The target is a Nif11 domain-containing protein from Pseudoalteromonas; the sequence shown may be one domain of it.

Target sequence: MGLNSNGLKQFSENLKKLQNKQSVPLDDLMTDKFIADNTHHKTFEKLLNASGYSVETESDFEVIPDDKWDIHIANCTNFSSWQEMQQAAANEYVSKQLLG

The binder is an antibody Fv, a heavy chain (H:) paired with a light chain (L:). Residues are numbered sequentially along each chain.

Starting design: VH: QVQLVQSGAEVKKPGASVKVSCKASGYTGSGQEVSWVRQAPGQGIEWMGWINPYKGETNYAQKVQGRVTMTTDRSTSTAYMDLRSLRSDDTAVYYCARPDYYRGRYYDFDNGMSVWGQGTTVTVSS VL: DVVMTQSPLSLPVTLGQPASISCRSSQSLLDSFGFTDLNWFQQRPGQSPRRLIYKVSFRDSGVPDRFSGSGSGTDFTLKISRVEAEDVGFYYCMQDLQSPYTFGGGTKVEIK

Backbone model:
């Protein structure tokens, strides 16, 4: 799909915003659409609850052993690891940010 | 923070092989790409390749293609670089490097060589 | 291969004075995420390289704010606003847009 002059201006503005970001909140990456498209679950919260870890706070998520979390992701998603899943979500996020 | 500890110095003859190890400790994150670079005495830095430890996928610089094999052992969080058919111009300090990575509330766009090993001196002499 | 060209090769500086190192790439370093994949490394005598800057201008954790990176397209600059004795060593730019990842030839910073 081509861009008209208004689309080029918006793309340029979106690019500048993206270039100022070092990181993105996980909640902005792991959208319901992304999760439903790539896993057996409808939301990231449901995927997280299926891990068997009691995750009520963000710190609870952070302490899950990396190897066990990767195994859970490989079992429940189209991805082989948490890093691969995050990369795919980030690619989709960036595309959406740039194209509006 | 991830720390990378490499194996000790090696002295080799031309035609031999060397295998350098790079063990990650501390907070490591699985699936992180590990790059290998080298620096000949008094010279700049030359990238040799990377390995993705989760998929086993590798990418080697053309200069070392055919002589290098990079592998990982995920159970020990160790990456290996095996360089065969050594020549005197392979004399260098060899470094491993990878991202520093946390699983948490943010995805960080930084996926580069932020963490480096201490280096392994490989000397090839007759 | 992307060629990375640094200047100057040697940069003698006076303590407390600014320093500036130039890096030019043979092609654009813009990635599919919209970032420019240009990095700066410091190597103090006898030490491993240490990354200072990534994505042109983002400082690594623990890097003093006297170090800054800038640039666009194919032209990039590392600046040290006030050189300190601990800044002696070699500085390298590096691109990680595409394999093989390539480094500039290095700039030796020394106190005169």
């Amino acid at each position: 799909m081509g861009l008209n002059s208004n689309g080029l201006k918006q793309f340029s503005e979106n690019l500048k915003k993206l270039q100022n970001k070092q990181s993105v909140p996980l909640d902005d990456l792991m959208t319901d659409k992304f999760i439903a498209d790539n896993t057996h679950h409808k939301t990231f919260e449901k995927l997280l609850n299926a891990s068997g870890y009691s995750v009520e706070t963000e710190s609870d998520f952070e302490v899950i052993p990396d190897d066990k979390w990767d195994i859970h992701i490989a079992n429940c998603t189209n991805f082989s690891s948490w890093q691969e899943m995050q990369q795919a979500a980030a690619n989709e996020y960036v595309s959406k940010q740039l194209l509006g | 923070q991830v720390q990378l500890v490499q194996s000790g110095a090696e002295v080799k003859k031309p035609g031999a092989s060397v295998k350098v190890s790079c063990k990650a400790s501390g907070y490591t994150g699985s699936g992180q790409e590990v790059s290998w670079v080298r620096q000949a005495p008094g010279q700049g830095i030359e990238w040799m390749g990377w390995i993705n430890p989760y998929k086993g996928e590798t990418n080697y610089a053309q200069k070392v293609q055919g002589r290098v094999t990079m592998t990982t052992d995920r159970s020990t969080s160790t990456a290996y670089m095996d360089l065969r058919s050594l020549r005197s111009d392979d004399t260098a300090v060899y470094y491993c490097a990878r991202p520093d990575y946390y699983r948490g509330r943010y995805y960080d766009f930084d996926n580069g060589m932020s963490v480096w090993g201490q280096g392994t001196t490989v000397t090839v002499s007759s | 291969d992307v060629v990375m060209t640094q200047s100057p090769l040697s940069l003698p500086v006076t303590l407390g004075q600014p320093a500036s190192i130039s890096c030019r790439s043979s092609q654009s370093l813009l990635d599919s995420f919209g970032f420019t994949d240009l990095n700066w490394f410091q190597q103090r005598p006898g030490q491993s390289p240490r990354r200072l800057i990534y994505k042109v201008s983002f400082r690594d954790s623990g890097v003093p704010d006297r170090f800054s990176g800038s640039g666009s397209g194919t032209d990039f600059t590392l600046k040290i606003s006030r050189v300190e004795a601990e800044d002696v060593g070699f500085y390298y730019c590096m691109q990680d847009l595409q394999s093989p990842y390539t480094f500039g030839g290095g700039t030796k910073v020394e106190i005169k």

The site is mostly helical, with a short strand at S23, V24 and P25. One side is acidic, with E58, E62, D66 and D70 close to the greasy or aromatic F61, I64, W69 and W82. The other side, around Q19, Q22, Q87 and N91, is more polar. In the starting design, CDR-H3 provides most of the contacts: H:R103 reaches the acidic side, while H:Y107 and H:F109 cover the strand and nearby helices. The light chain sits over the polar side.

Every structure and outcome here is computed, not measured. Each mutant is built from the parent sequence, the best design so far, and replaces it only if predicted to be better.

## Mutant 1: H:101 and H:107

The substitutions are H: Y to L at position 101 and H: Y to M at position 107, both in CDR-H3. This mutant is a far poorer predicted binder, so the parent sequence stays. In the parent, H:Y101 hydrogen-bonds to the target's W82 and Q86, while H:Y107 packs against L29, Q86 and A90 and pairs with V24 through its backbone. The mutant's modelled pose is too uncertain to read new contacts from. Both aromatic rings are lost at once, so the damage cannot be assigned to either.

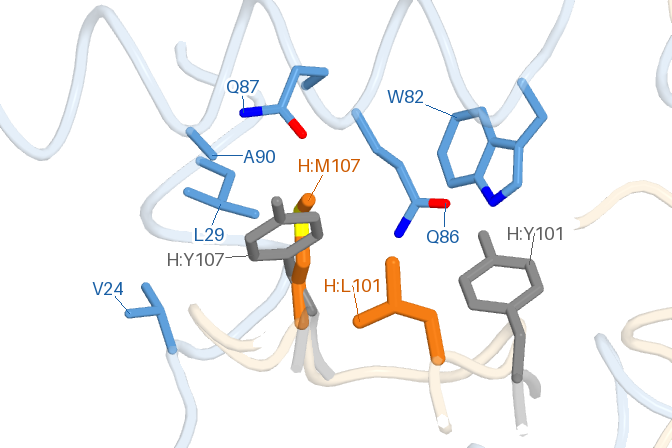
Close-up of H: Y to L at 101 and H: Y to M at 107, near the target's V24, L29, W82 and Q86 (old side chains gray, new ones orange, target residues blue). Only one of the repeated predictions is pictured each time, with dashes for its possible hydrogen bonds; the text counts only contacts that most of the models share.

## Mutant 2: H:102 and L:34

Here H: Y to R at position 102, in CDR-H3, joins L: G to A at position 34, in CDR-L1. Predicted affinity rises, and both substitutions enter the parent sequence. The contacts do not explain why: position 102 has no steady target contact before or after, and position 34 keeps its backbone hydrogen bond to the target's Q19. Arginine's positive charge may suit the acidic surroundings, but the pair was never separated.

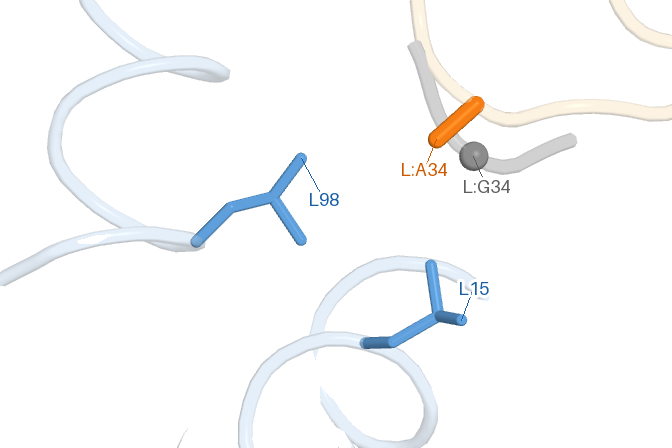
Close-up of L: G to A at 34, with the target's L15 and L98.

## Mutant 3: H:105 and H:108

Two CDR-H3 residues change: H: R to F at position 105 and H: D to S at position 108. The modelled interface improves, and the mutant becomes the parent sequence. H:R105 packs only on the target's E58; H:F105 also covers V55, T57 and F61, and keeps the backbone pairing with L26. A plausible reason is that an aromatic ring fills this partly greasy patch better. Position 108 only grazes Q22 and S23 in either form, though its share of the gain is untested.

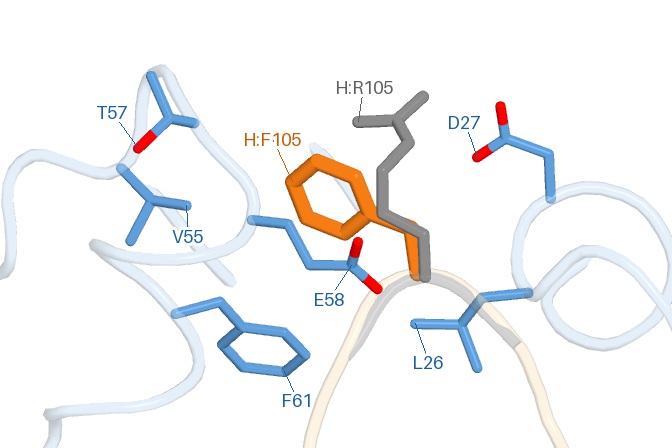
Close-up of H: R to F at 105, with the target's L26, V55, T57, E58 and F61.

## Mutant 4: H:101 and H:104

This mutant combines H: Y to M at position 101 with H: G to K at position 104. The pair is predicted to be harmless but no improvement, so the parent sequence is kept. H:M101 loses the tyrosine's hydrogen bond to the target's W82. In exchange, H:K104 gains a salt bridge to E62 and packs on E58, where glycine made only slight contact. The new charge pairing may offset what is lost at 101 and in small shifts elsewhere.

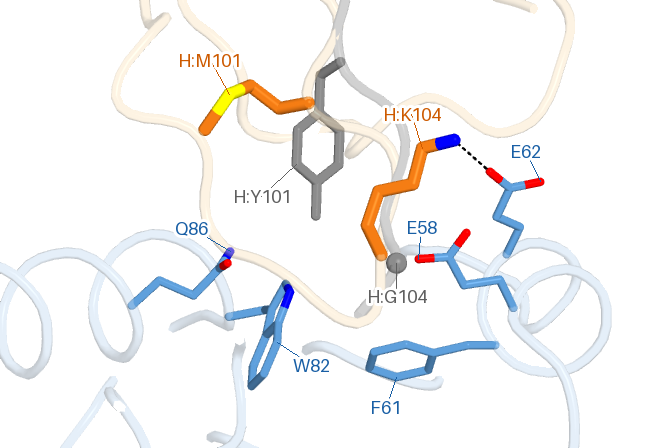
Close-up of H: Y to M at 101 and H: G to K at 104, with the target's E58, E62, W82 and Q86.

## Mutant 5: H:103 and L:30

The substitutions are H: R to I at position 103, in CDR-H3, and L: L to Y at position 30, in CDR-L1. The mutant is predicted to bind far more weakly, and the parent sequence stands. H:R103 forms a salt bridge with the target's D66, and its side chain hydrogen-bonds to the backbone of F61, E62 and I64. Isoleucine keeps some packing on F61, D66 and W69 but has no charge or polar group to replace those bonds. Since L:30 lies at the edge, near Q19, the loss at 103 is the likelier cause, though not an isolated one.

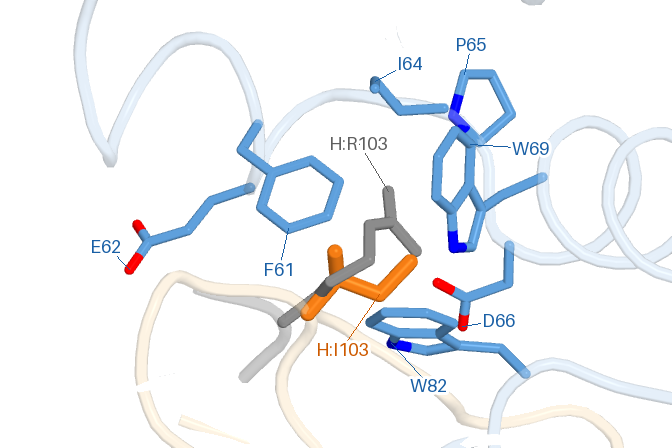
Close-up of H: R to I at 103, with the target's F61, E62, I64, D66, W69 and W82.

## Mutant 6: H:106

A single substitution, H: Y to L at position 106 in CDR-H3, is tested alone. Predicted affinity is essentially unchanged, and the parent sequence remains. Both side chains pack on the target's S23 and P25. This small contact seems to need a greasy surface rather than a ring or a hydroxyl.

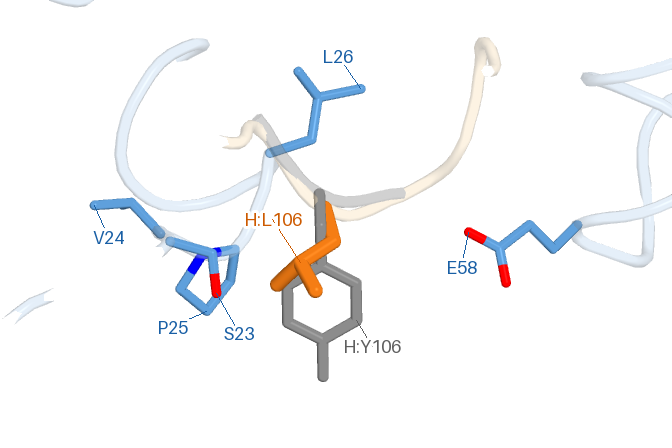
Close-up of H: Y to L at 106, with the target's S23, V24 and P25.

## Mutant 7: H:54 and H:105

Now H: Y to K at position 54, in CDR-H2, is paired with H: F to G at position 105. This is a poorer predicted binder and is not carried forward. H:Y54 packs on the target's D70, S80 and S81 and hydrogen-bonds to the backbone of S80; H:K54 trades all that for a salt bridge with E84. H:G105 keeps its backbone bonds to L26 and E58 but loses all the side-chain packing. The lost ring at 105 probably matters, though the change at 54 may contribute.

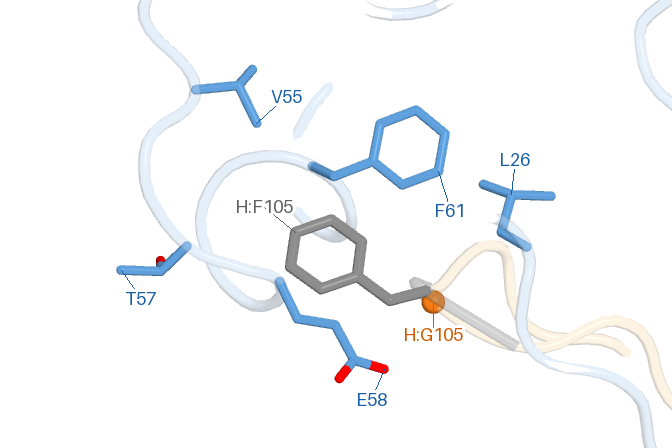
Close-up of H: F to G at 105, with the target's L26, V55, T57, E58 and F61.

## Mutant 8: H:105 and L:58

In this mutant H: F to T at position 105 accompanies L: F to N at position 58, in CDR-L2. Predicted affinity falls, leaving the parent sequence in place. H:T105 hydrogen-bonds to the target's E58 and packs on it, but no longer covers V55, T57 or F61. L:N58 merely grazes Q19 and Q22, where phenylalanine packs on N20, K21 and Q22. Both positions swap a large ring for a small polar group, so either could be responsible.

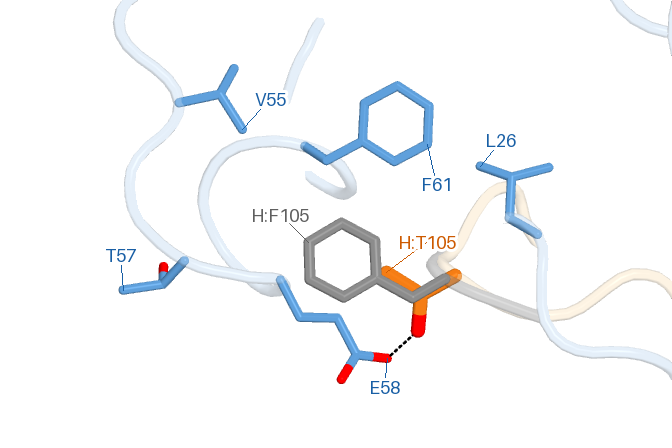
Close-up of H: F to T at 105, with the target's L26, V55, T57, E58 and F61.

## Mutant 9: H:108

H: S to Q at position 108 is the only substitution. It is predicted to be neutral, and the parent sequence is unchanged. Serine and glutamine alike only skim the target's Q22 and S23, so the longer side chain finds nothing new to hold. Minor contact shifts elsewhere bring no net benefit.

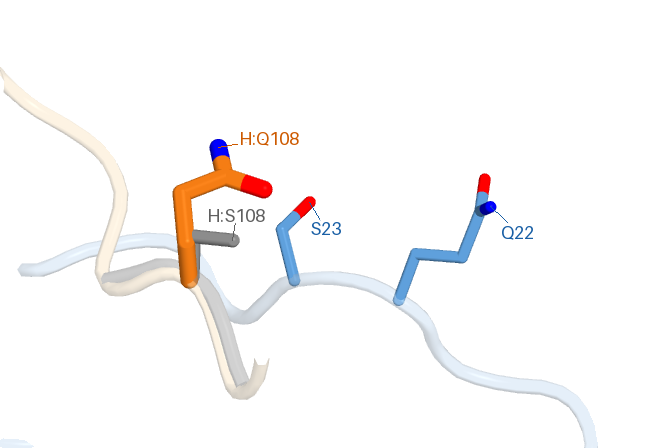
Close-up of H: S to Q at 108, with the target's Q22 and S23.

## Mutant 10: H:106

Position 106 changes again, this time H: Y to W. The mutant is predicted to bind about as well as the parent sequence, which is retained. H:W106 still packs on the target's S23 and P25 and adds V24, while H:F109 loses its packing on K21. More aromatic surface here apparently brings little.

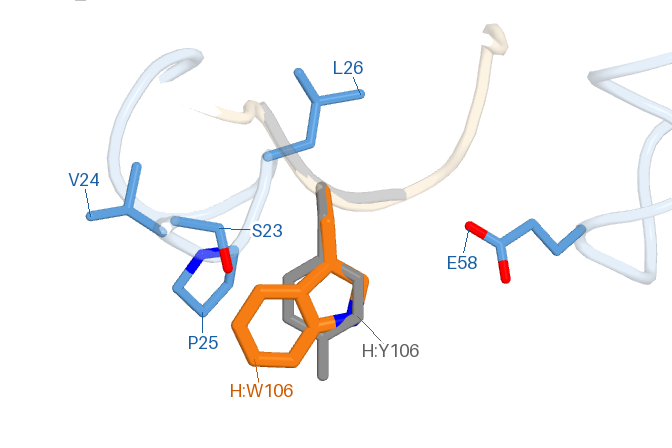
Close-up of H: Y to W at 106, with the target's S23, V24 and P25.

## Mutant 11: H:54 and H:107

The substitutions are H: Y to T at position 54 and H: Y to Q at position 107. The modelled interface deteriorates, so neither is kept. H:T54 has only light contact with the target's D70 and S81. H:Q107 keeps the backbone pairing with V24, packing on L29 and a hydrogen bond to Q86, but gives up packing on A90. New polar contacts from H:N52 and H:R74 do not make up the difference. Lost aromatic surface is a reasonable explanation, shared between two positions.

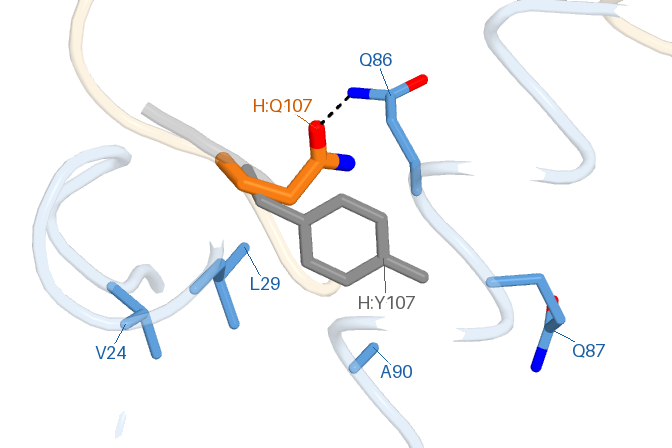
Close-up of H: Y to Q at 107, with the target's V24, L29, Q86 and A90.

## Mutant 12: H:30 and H:103

H: S to Y at position 30, in CDR-H1, is combined with H: R to T at position 103. The result is a far poorer predicted binder, and the parent sequence holds. H:Y30 packs on the target's D66 and W82, replacing serine's backbone bond to D66. H:T103 has no steady contact at all, so the salt bridge to D66 and the hydrogen bonds around it vanish. Losing arginine's charge and reach is the likely main cause, though H:Y30 could add to the harm.

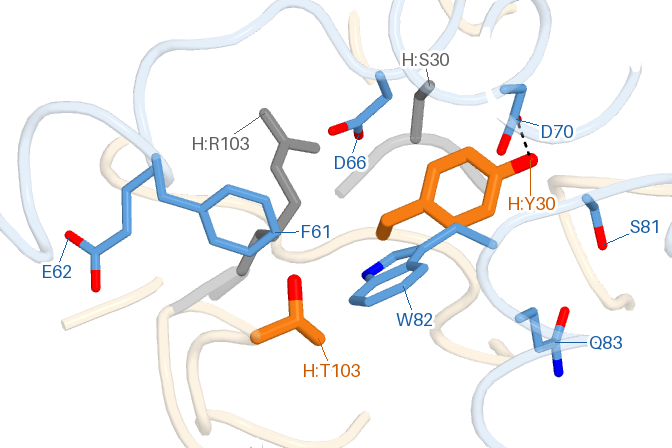
Close-up of H: S to Y at 30 and H: R to T at 103, with the target's F61, E62, D66 and W82.

## Mutant 13: L:34 and L:58

Two light-chain substitutions come together: L: A to F at position 34 and L: F to M at position 58. They are predicted to make no real difference, and the parent sequence stays. L:F34 gains packing on the target's F11, L15 and L98 while keeping its backbone bond to Q19. L:M58 still packs on N20 and Q22 but gives up K21. The added greasy contact does not translate into a predicted gain, and the contacts do not say why.

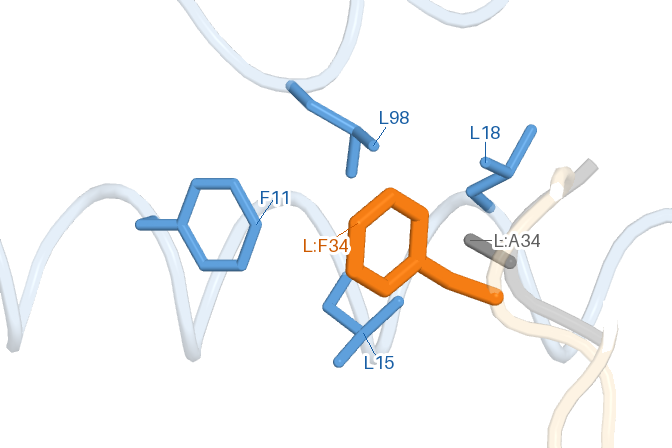
Close-up of L: A to F at 34, with the target's F11, L15, L18 and L98.

## Mutant 14: H:54 and H:101

This time H: Y to L at position 54 is paired with H: Y to F at position 101. Predicted affinity holds steady, so the parent sequence is not replaced. H:L54 keeps packing on the target's S81 but loses D70, S80 and the hydrogen bond. H:F101, lacking a hydroxyl, loses the bond to W82 and only brushes Q86. These polar contacts may therefore contribute little to the prediction.

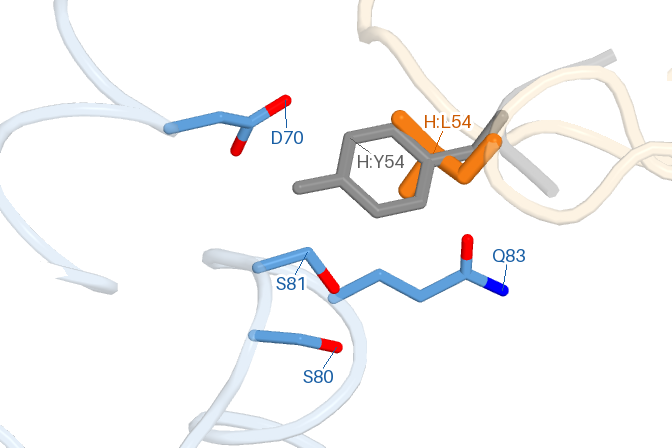
Close-up of H: Y to L at 54, with the target's D70, S80, S81 and Q83.

## Mutant 15: L:33

The single substitution is L: F to R at position 33, in CDR-L1. It is a better predicted binder and becomes the parent sequence. L:F33 packs on the target's A90, N91 and V94. L:R33 keeps V94, and its side chain hydrogen-bonds to N91 and to the backbone of Q87. Arginine probably suits this polar helical surface because it can form hydrogen bonds while its long chain still packs.

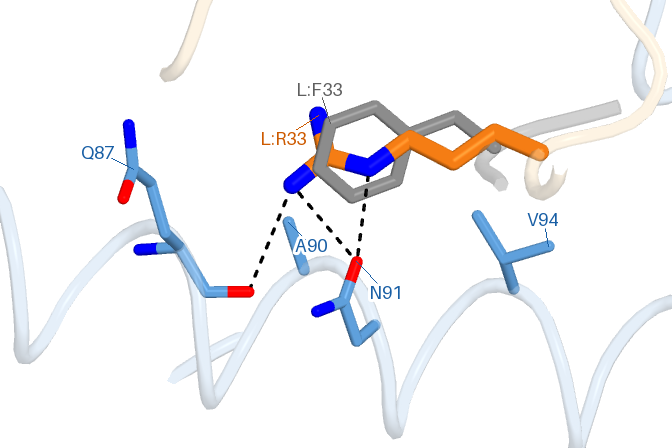
Close-up of L: F to R at 33, with the target's Q87, A90, N91 and V94.

## The final design

Mutant 15 is the best design overall, predicted to bind far more tightly than the starting one. It carries H:R102, H:F105, H:S108, L:R33 and L:A34. In its final model, H:R102 forms a salt bridge with the target's E62.

Final design: VH: QVQLVQSGAEVKKPGASVKVSCKASGYTGSGQEVSWVRQAPGQGIEWMGWINPYKGETNYAQKVQGRVTMTTDRSTSTAYMDLRSLRSDDTAVYYCARPDYRRGFYYSFDNGMSVWGQGTTVTVSS VL: DVVMTQSPLSLPVTLGQPASISCRSSQSLLDSRAFTDLNWFQQRPGQSPRRLIYKVSFRDSGVPDRFSGSGSGTDFTLKISRVEAEDVGFYYCMQDLQSPYTFGGGTKVEIK

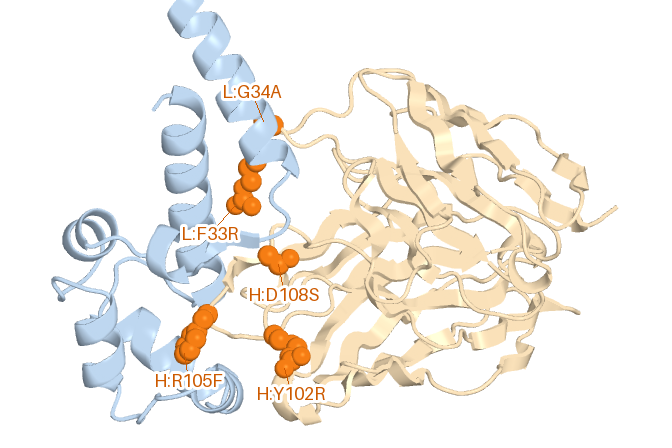
The whole final complex, with the target pale blue, the binder pale orange and the side chains that differ from the start shown as orange spheres.

## What this target wants from a binder

The predictions favor a positive, long-reaching side chain at H:103, facing D66 and the nearby backbone. Both mutants without this arginine fare far worse, although each carries a second substitution. At H:105 they favor a large aromatic ring over V55, T57, E58 and F61; glycine and threonine both appear in weaker pairs. Tyrosine at H:107 also looks worth keeping, since methionine and glutamine each appear in losing pairs, but it was never tested alone.

The clearest light-chain lesson is L:33, where arginine alone improves on phenylalanine by adding polar contacts. Arginine at H:102 is a reasonable choice near the acidic side, though its benefit is not separated from that of L:A34.

Other positions are more forgiving. H:106 accepts tyrosine, leucine or tryptophan, and H:108 accepts serine or glutamine. H:101 tolerates methionine or phenylalanine in the pairs tested. H:54 tolerates leucine in one pair, while lysine and threonine there remain unresolved. The main things to avoid are removing the charge at H:103 and shrinking the ring at H:105.